# Nanobody binding to a Vibrio anti-anti-sigma factor

The binder, a nanobody, covered a surface of helices and adjoining loops toward the C-terminal end of a Vibrio anti-anti-sigma factor. Every structure and binding effect described here was computed, and none was measured.

Target sequence: MFTLNESLDISNVVDCKVQYQEWLQQATPLVIDATHVSRVDAAGIQLLVSFVESARLAERDIRLENISEALQEGIDVLGLERWFMESQDATRKT

Starting nanobody: QVQLVESGGGSVQAGGSLRLSCAASGYTESIYLVAWFRQAPGKGDERVAVIIRKRGVTNYADSVKGRFTISQDNAKNTVYLQMNSLKPEDTALYYCASAERLVTGGQYDNWGQGTQVTVSS

Computed backbone of the complex, before any changes:
Amino acid sequence: MFTLNESLDISNVVDCKVQYQEWLQQATPLVIDATHVSRVDAAGIQLLVSFVESARLAERDIRLENISEALQEGIDVLGLERWFMESQDATRKT
Amino acid sequence: QVQLVESGGGSVQAGGSLRLSCAASGYTESIYLVAWFRQAPGKGDERVAVIIRKRGVTNYADSVKGRFTISQDNAKNTVYLQMNSLKPEDTALYYCASAERLVTGGQYDNWGQGTQVTVSS
Repeated sequence: MFTLNESLDISNVVDCKVQYQEWLQQATPLVIDATHVSRVDAAGIQLLVSFVESARLAERDIRLENISEALQEGIDVLGLERWFMESQDATRKT
Repeated sequence: QVQLVESGGGSVQAGGSLRLSCAASGYTESIYLVAWFRQAPGKGDERVAVIIRKRGVTNYADSVKGRFTISQDNAKNTVYLQMNSLKPEDTALYYCASAERLVTGGQYDNWGQGTQVTVSS
């Protein structure tokens, strides 16, 4: 599990790319924990989306978990709800 | 606390239509999205449709796209699933779920008990 920092912005996502590349070599599933995300900007969200899509294209099982209120609001403002539902919501109940 | 109650299930011939209802009660102001699921015999659960109440954004499983339509009536706190061109493989227990935020990993906050849909050849 990889836990995001409180601020999701372009600097934090770029700093995480090296860690993400190393983490991508590990066994599936890859889980990103968003519990602590309290501030977002559009560039940070777009880079996070790009990272998730890149992992999915490489056939890695990756998902976001514990979507914070701030991250949800950012996704809504950017109109990324459909992308989120298609990529992150499982078809099985728990 | 939110309660969800499904209705509208029944038996139809292939090619027929049904409309399911998911009525919400309790603290319905907390509901961000509603999803319809189905569970067929011997299969895992499938999320067939989702609607985000605030923006009306919808999403469908490929297996039902073009045949099923999710909609809402916020004055009645009710979400509908219009099922057209029904096939025998649509036979399942249909149930709704709600969440206060975007969902990952199938972790919905509230679940209904379900309504049976049976489609005969």

Numbering is sequential along each chain, with no antibody scheme. Changed residues are always the binder's, and the partners they contact are the target's. Each mutant was built from and compared with the incumbent, the best design so far.

Mutant 1. With leucine in place of Val57, alanine in place of Arg101 and isoleucine in place of Leu102, predicted binding got much worse. No reliable pose emerged. In the incumbent, Val57 in CDR2 lay against Glu81 and Arg82. In CDR3, Arg101 hydrogen-bonded to the Ile67 backbone and Leu102 packed against Gln72, Ile75 and Phe84.

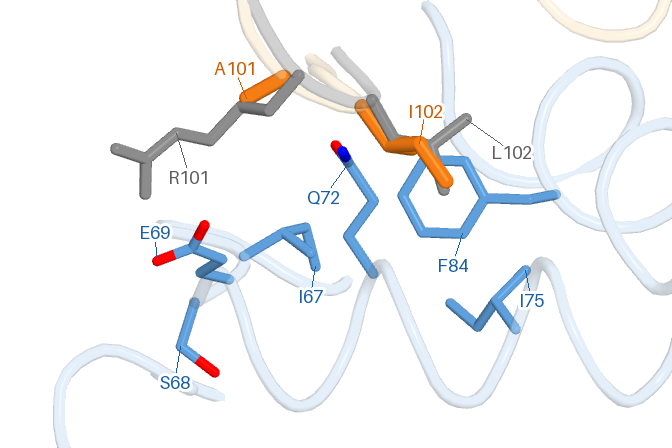
Ile102 and Ala101 overlaid on the earlier pose near Ile67, Gln72 and Phe84, with old side chains gray, new ones orange and target residues blue. The close-ups each come from a single predicted structure, whose polar contacts are dashed; the description keeps to bonds found in a majority of the models.

Mutant 2. Threonine in place of Asn59, valine in place of Leu102 and histidine in place of Tyr108: likely on par with the incumbent. Val102 kept the backbone hydrogen bond to Gln72 and traded Ile75 for Met85, so a smaller aliphatic residue seemed tolerable. Hydrogen bonds from 59 to Glu86 and from 108 to Asp89 disappeared.

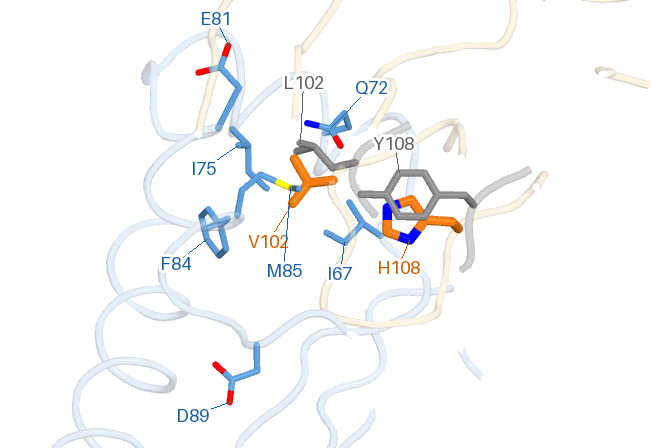
Val102 and His108 with target Gln72, Phe84, Met85 and Asp89.

Mutant 3. The binder received methionine in place of Asn59 and valine in place of both Gln107 and Tyr108. The predicted outcome was essentially no change. Met59 lay against Arg82 and Met85, while neither valine held a contact. The same hydrogen bonds to Glu86 and Asp89 again looked dispensable.

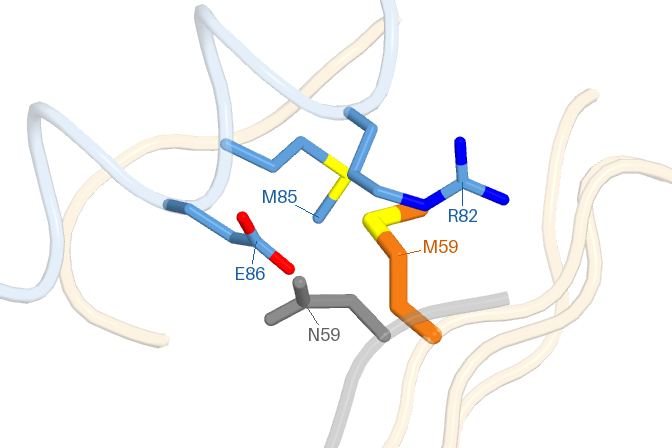
Met59 with target Arg82, Met85 and Glu86.

Mutant 4. Tryptophan in place of Arg101, tyrosine in place of Leu102 and isoleucine in place of Val103 strongly destabilized the modeled complex. No dependable pose remained. Adjacent aromatic rings may have crowded the CDR3 site around Ile67, Gln72 and Phe84.

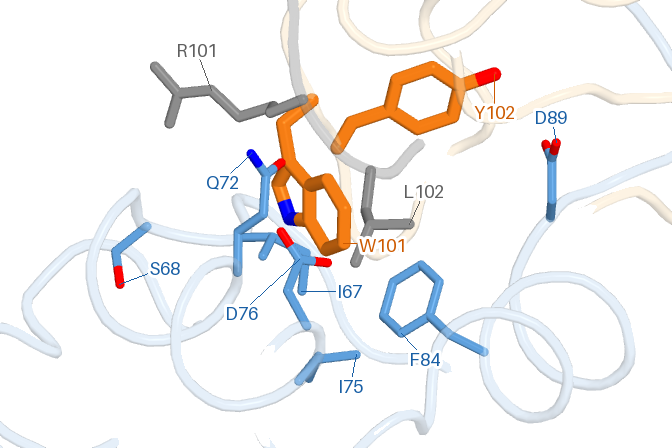
Tyr102 and Trp101 overlaid on the earlier pose near Ile67, Gln72 and Phe84.

Mutant 5. Tyrosine in place of both Thr58 and Glu100, with threonine in place of Arg101, was likely a wash. The pose shifted. Tyr58 kept the backbone bond to Arg82 and added contacts with Met85 and Glu86, perhaps offsetting losses elsewhere. Thr101 rested on Ile67 and Gln72, and Tyr100 found no steady partner.

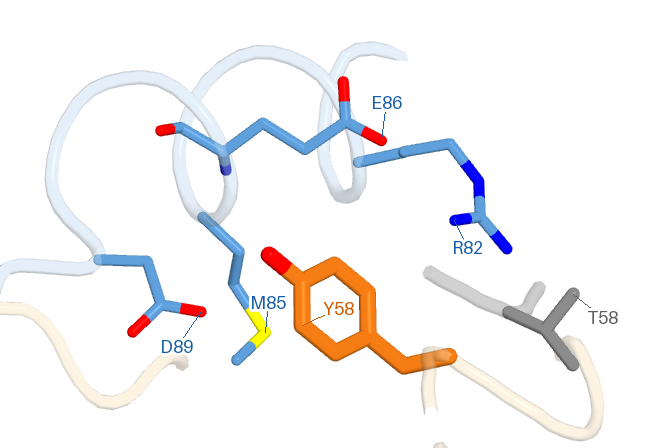
Tyr58 with target Arg82, Met85 and Glu86.

Mutant 6. When glutamine in place of Tyr32, tyrosine in place of Arg101 and asparagine in place of Tyr108 were modeled, the complex was greatly destabilized. The binder could not be placed confidently. Tyr32 in CDR1 had covered Gln72 and hydrogen-bonded to Asp76. Since Tyr108 had been replaceable before, suspicion fell on the other two changes.

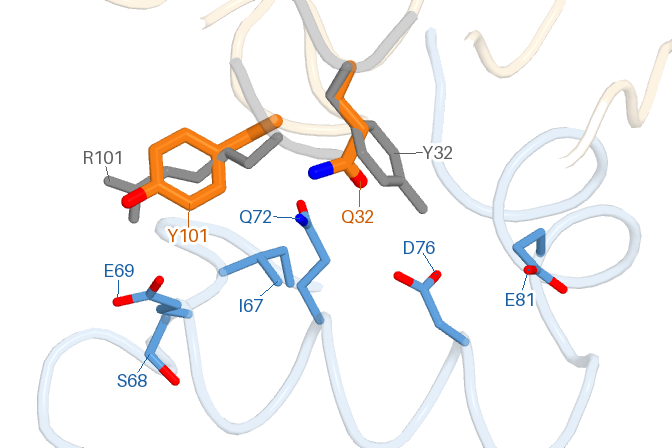
Tyr101 and Gln32 overlaid on the earlier pose near Ile67, Gln72 and Asp76.

Mutant 7. With tryptophan in place of Arg55, glutamate in place of Arg101 and isoleucine in place of Gly106, predicted binding fell sharply. No clear pose was found. Tryptophan could not reproduce Arg55's salt bridge with Glu81, and losing two positive charges while adding a negative one probably suited this acidic surface poorly.

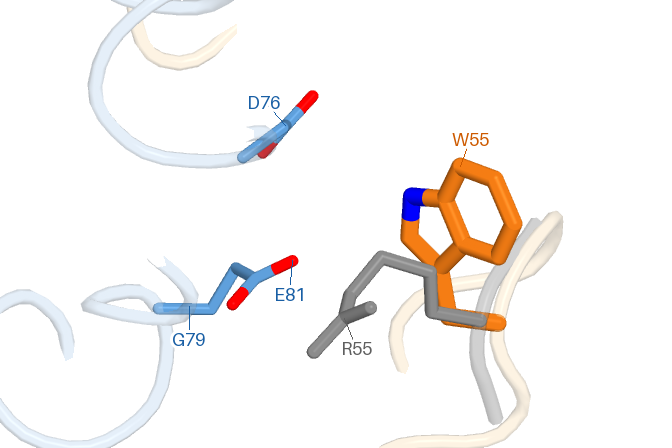
Trp55 overlaid on the earlier pose near Asp76, Gly79 and Glu81.

Mutant 8. Threonine in place of Ile52, tyrosine in place of Asn59 and threonine in place of Gly105: likely a better binder than the incumbent. Tyr59 lay against Met85 and Glu86, plausibly offering more surface than asparagine, and the binder's Leu102 gained Met85. Thr52 gave up isoleucine's contacts, and Thr105 only grazed Leu64 and Gln88. All three changes were carried forward, their separate contributions unknown.

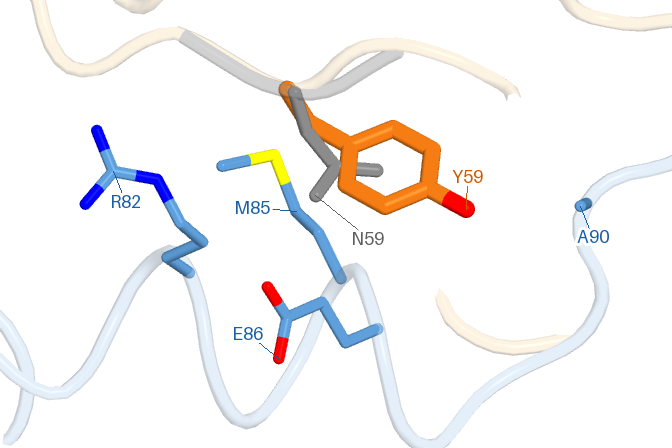
Tyr59 with target Arg82, Met85 and Glu86.

Mutant 9. The changes were phenylalanine in place of Tyr32, serine in place of Arg101 and valine in place of Thr104. The predicted outcome was a steep decline. Lacking hydroxyls, Phe32 lost the hydrogen bonds to Gln72 and Asp76, and Val104 lost the one to the Leu64 backbone. The pose shifted, moving 101 from Glu69 to Glu65 and costing CDR2 contacts with Glu81, Arg82 and Met85.

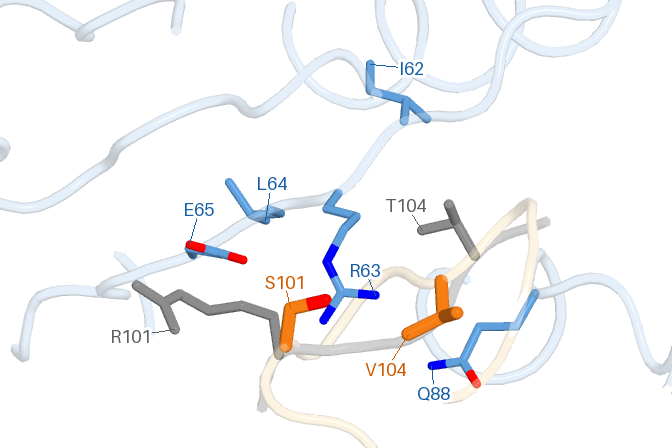
Val104 and Ser101 near Arg63, Leu64 and Glu65, with the old binder overlaid on the new pose.

Mutant 10. Phenylalanine in place of Tyr32, isoleucine in place of Val50 and serine in place of Arg55 severely destabilized the predicted complex. Its pose was uncertain. The groups that bonded to Gln72, Asp76 and Glu81 were removed together, which may have mattered more than enlarging Val50 beside Met85.

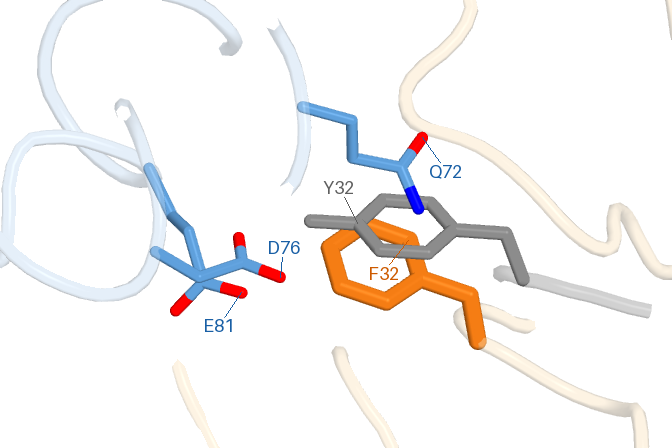
Phe32 with target Gln72, Asp76 and Glu81.

Mutant 11. Valine in place of Leu33, tryptophan in place of Gly106 and asparagine in place of Gln107 were likely an improvement. Where glycine had no steady partner, Trp106 reached Lys93, whose long side chain can lie against an aromatic ring. That may explain the gain, although the binder's Thr52 also picked up Glu81. Val33 made no lasting contact and Asn107 brushed Glu65. This mutant became the incumbent.

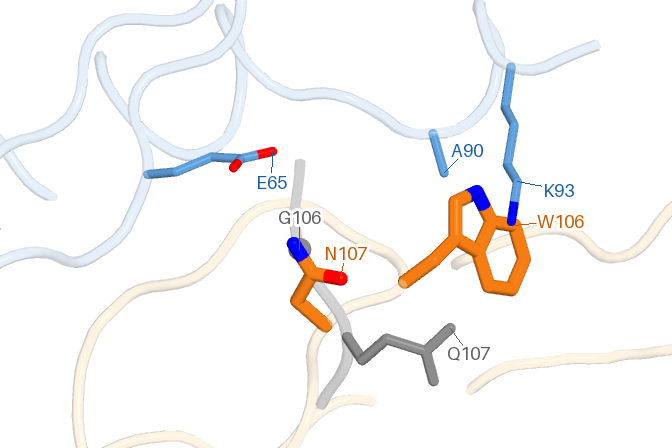
Trp106 and Asn107 near Glu65, Ala90 and Lys93, with the old binder overlaid on the new pose.

Mutant 12. When phenylalanine in place of Leu102, methionine in place of Val103 and aspartate in place of Asn107 were modeled, the complex was heavily destabilized. Phe102 kept Phe84 and Met85 and reached Ile75 and Glu81, but its packing on Gln72 vanished, as did the bond from the binder's Tyr32 to that residue. The ring may have been too bulky. Met103 and Asp107 made little or no contact.

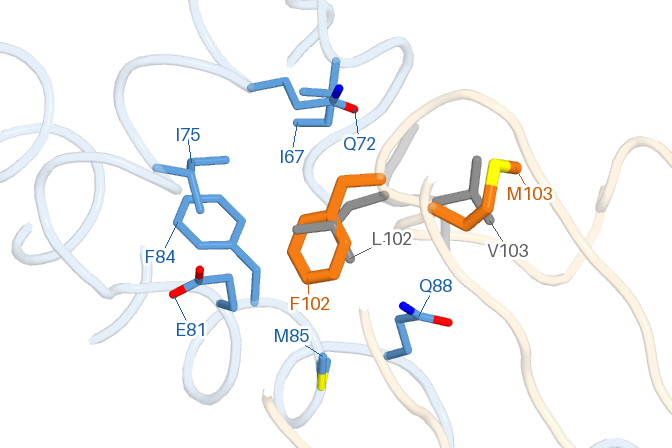
Phe102 and Met103 with target Gln72, Ile75, Phe84 and Met85.

Mutant 13. With methionine in place of both Val57 and Arg101, and tyrosine in place of Thr105, predicted binding got far worse. Met57 lost Arg82, and uncharged Met101 lost Glu69. Tyr105 exchanged a hydrogen bond to the Gln88 backbone for one to Arg92, which apparently did not compensate.

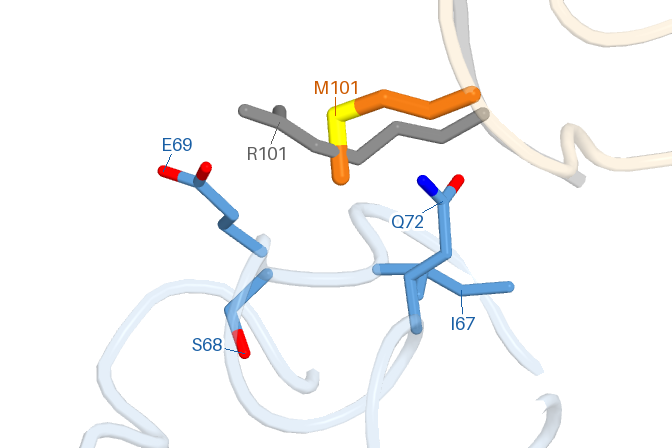
Met101 with target Ile67, Ser68, Glu69 and Gln72.

Mutant 14. Proline in place of both Tyr32 and Val57, with serine in place of Thr58: likely a much poorer binder than the incumbent. No trustworthy pose resulted. Proline could not supply Tyr32's hydrogen bonds, and at 57 it may have distorted the backbone next to Thr58's bond with Arg82.

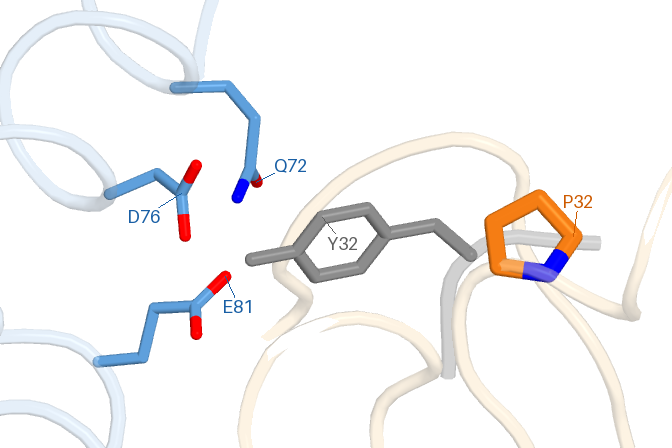
Pro32 with target Gln72, Asp76 and Glu81.

Mutant 15. The binder received histidine in place of Tyr59, asparagine in place of Arg101 and proline in place of Thr105. The predicted outcome was a large decline. His59 still met Met85 and Glu86, so the cause may have lain in CDR3. Asn101 bonded to the Ile67 backbone but left Ser68, Glu69 and Gln72, and Pro105 lost the hydrogen bond to Gln88.

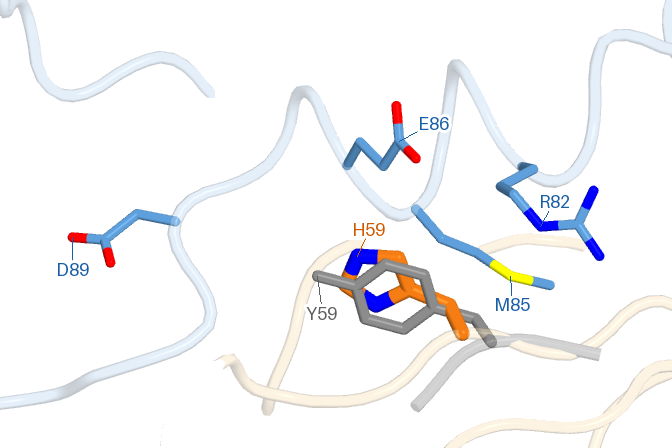
His59 with target Arg82, Met85 and Glu86.

Mutant 16. Leucine in place of Tyr59, glycine in place of Leu102 and isoleucine in place of Val103 destabilized the modeled complex. Gly102 retained only the backbone bond to Gln72. Ile103 took over the packing against Gln72, Phe84 and Met85, perhaps limiting the damage, while Leu59 kept Met85 and Glu86.

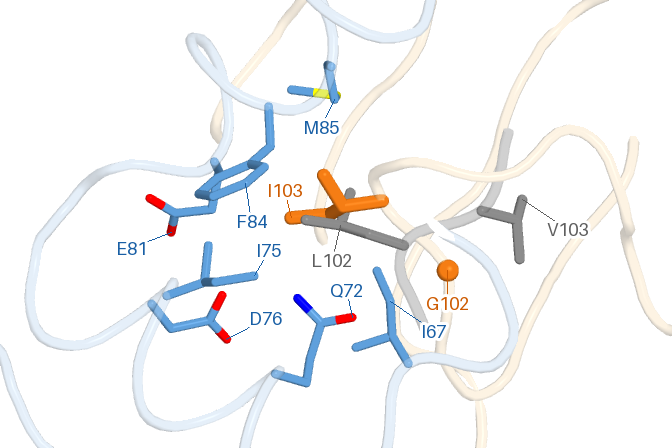
Gly102 and Ile103 with target Gln72, Phe84 and Met85.

Mutant 17. Arginine in place of Val57, valine in place of Thr58 and methionine in place of Tyr59 were likely a major setback. Arg57 formed a salt bridge with Glu81 but no longer lay against Arg82, and Val58 lost the backbone bond to it. Met59 kept Met85 and Glu86. Release of Arg82 may have outweighed the new charge pair.

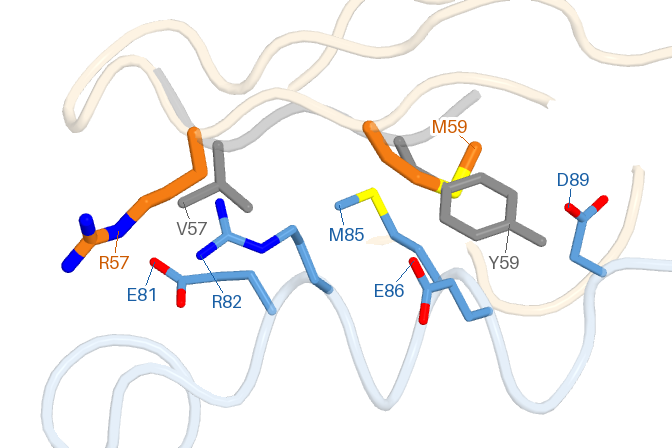
Met59 and Arg57 with target Glu81, Arg82, Met85 and Glu86.

Mutant 18. When serine in place of Glu29, leucine in place of Arg53 and glutamate in place of Thr104 were modeled, the complex was stabilized. The contacts did not explain why. Positions 29 and 53 had no steady partners before or after, and Glu104 swapped packing on Gln88 for glancing contacts, including Arg63. This mutant became the incumbent.

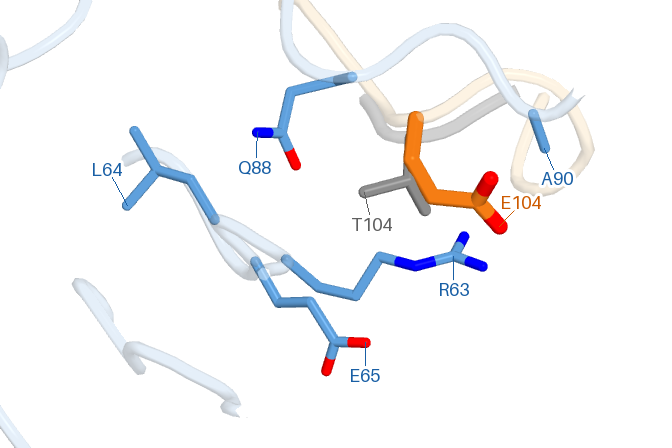
Glu104 with target Arg63, Gln88 and Ala90.

Mutant 19. With asparagine in place of Lys54 and phenylalanine in place of both Val103 and Glu104, predicted binding got much worse. Asn54 reduced a salt bridge with Asp76 to a hydrogen bond, and the binder's Arg55 also left Asp76. Phe103's backbone bonded to Gln88 and Phe104 met Leu64, Phe84 and Ser87, apparently without making up the loss.

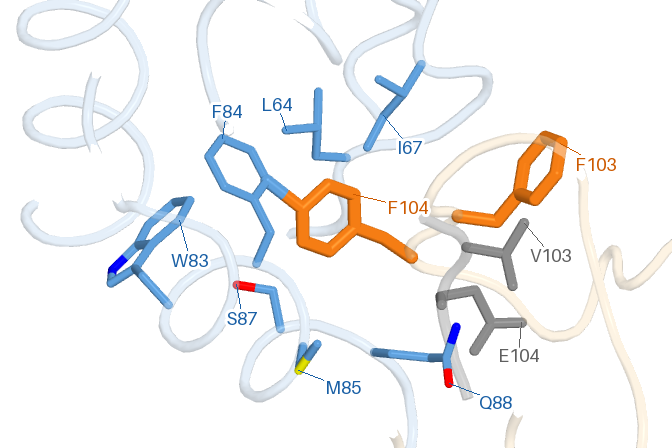
Phe104 and Phe103 with target Leu64, Phe84, Ser87 and Gln88.

The best design was mutant 18, which included the changes from mutants 8 and 11. It had a confidently modeled interface and was predicted to bind far better than the starting nanobody.

Final nanobody: QVQLVESGGGSVQAGGSLRLSCAASGYTSSIYVVAWFRQAPGKGDERVAVITLKRGVTYYADSVKGRFTISQDNAKNTVYLQMNSLKPEDTALYYCASAERLVETWNYDNWGQGTQVTVSS

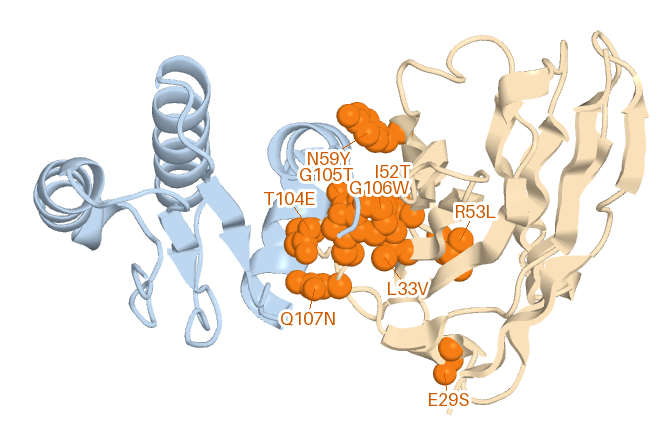
The final complex, with the target pale blue, the binder pale orange and side chains differing from the start as orange spheres.

Because changes always came in groups, preferences at single positions remain inferences. The predictions favored a binder with a hydroxyl-bearing ring at Tyr32 for the target's Gln72 and Asp76, and positive charges at Lys54 and Arg55 for Asp76 and Glu81. Compact Val57 and the backbone of residue 58 held Arg82. The hydrophobic patch of Phe84 and Met85 suited aliphatic Leu102, with Val50 and Tyr59 also against Met85. Arg101 covered Ser68, Glu69 and Gln72, and only the mutant carrying threonine there replaced it without a predicted loss. Near the target's C terminus, the favored design used Thr105 to bond to the Gln88 and Ala90 backbones and Trp106 to lie against Arg92 and Lys93.

The predictions disfavored mutants that replaced Tyr32 or Val57, removed the charge at 54 or 55, or put an aromatic ring, isoleucine or glycine at 102. Extra contacts elsewhere generally did not make up for disturbing these positions.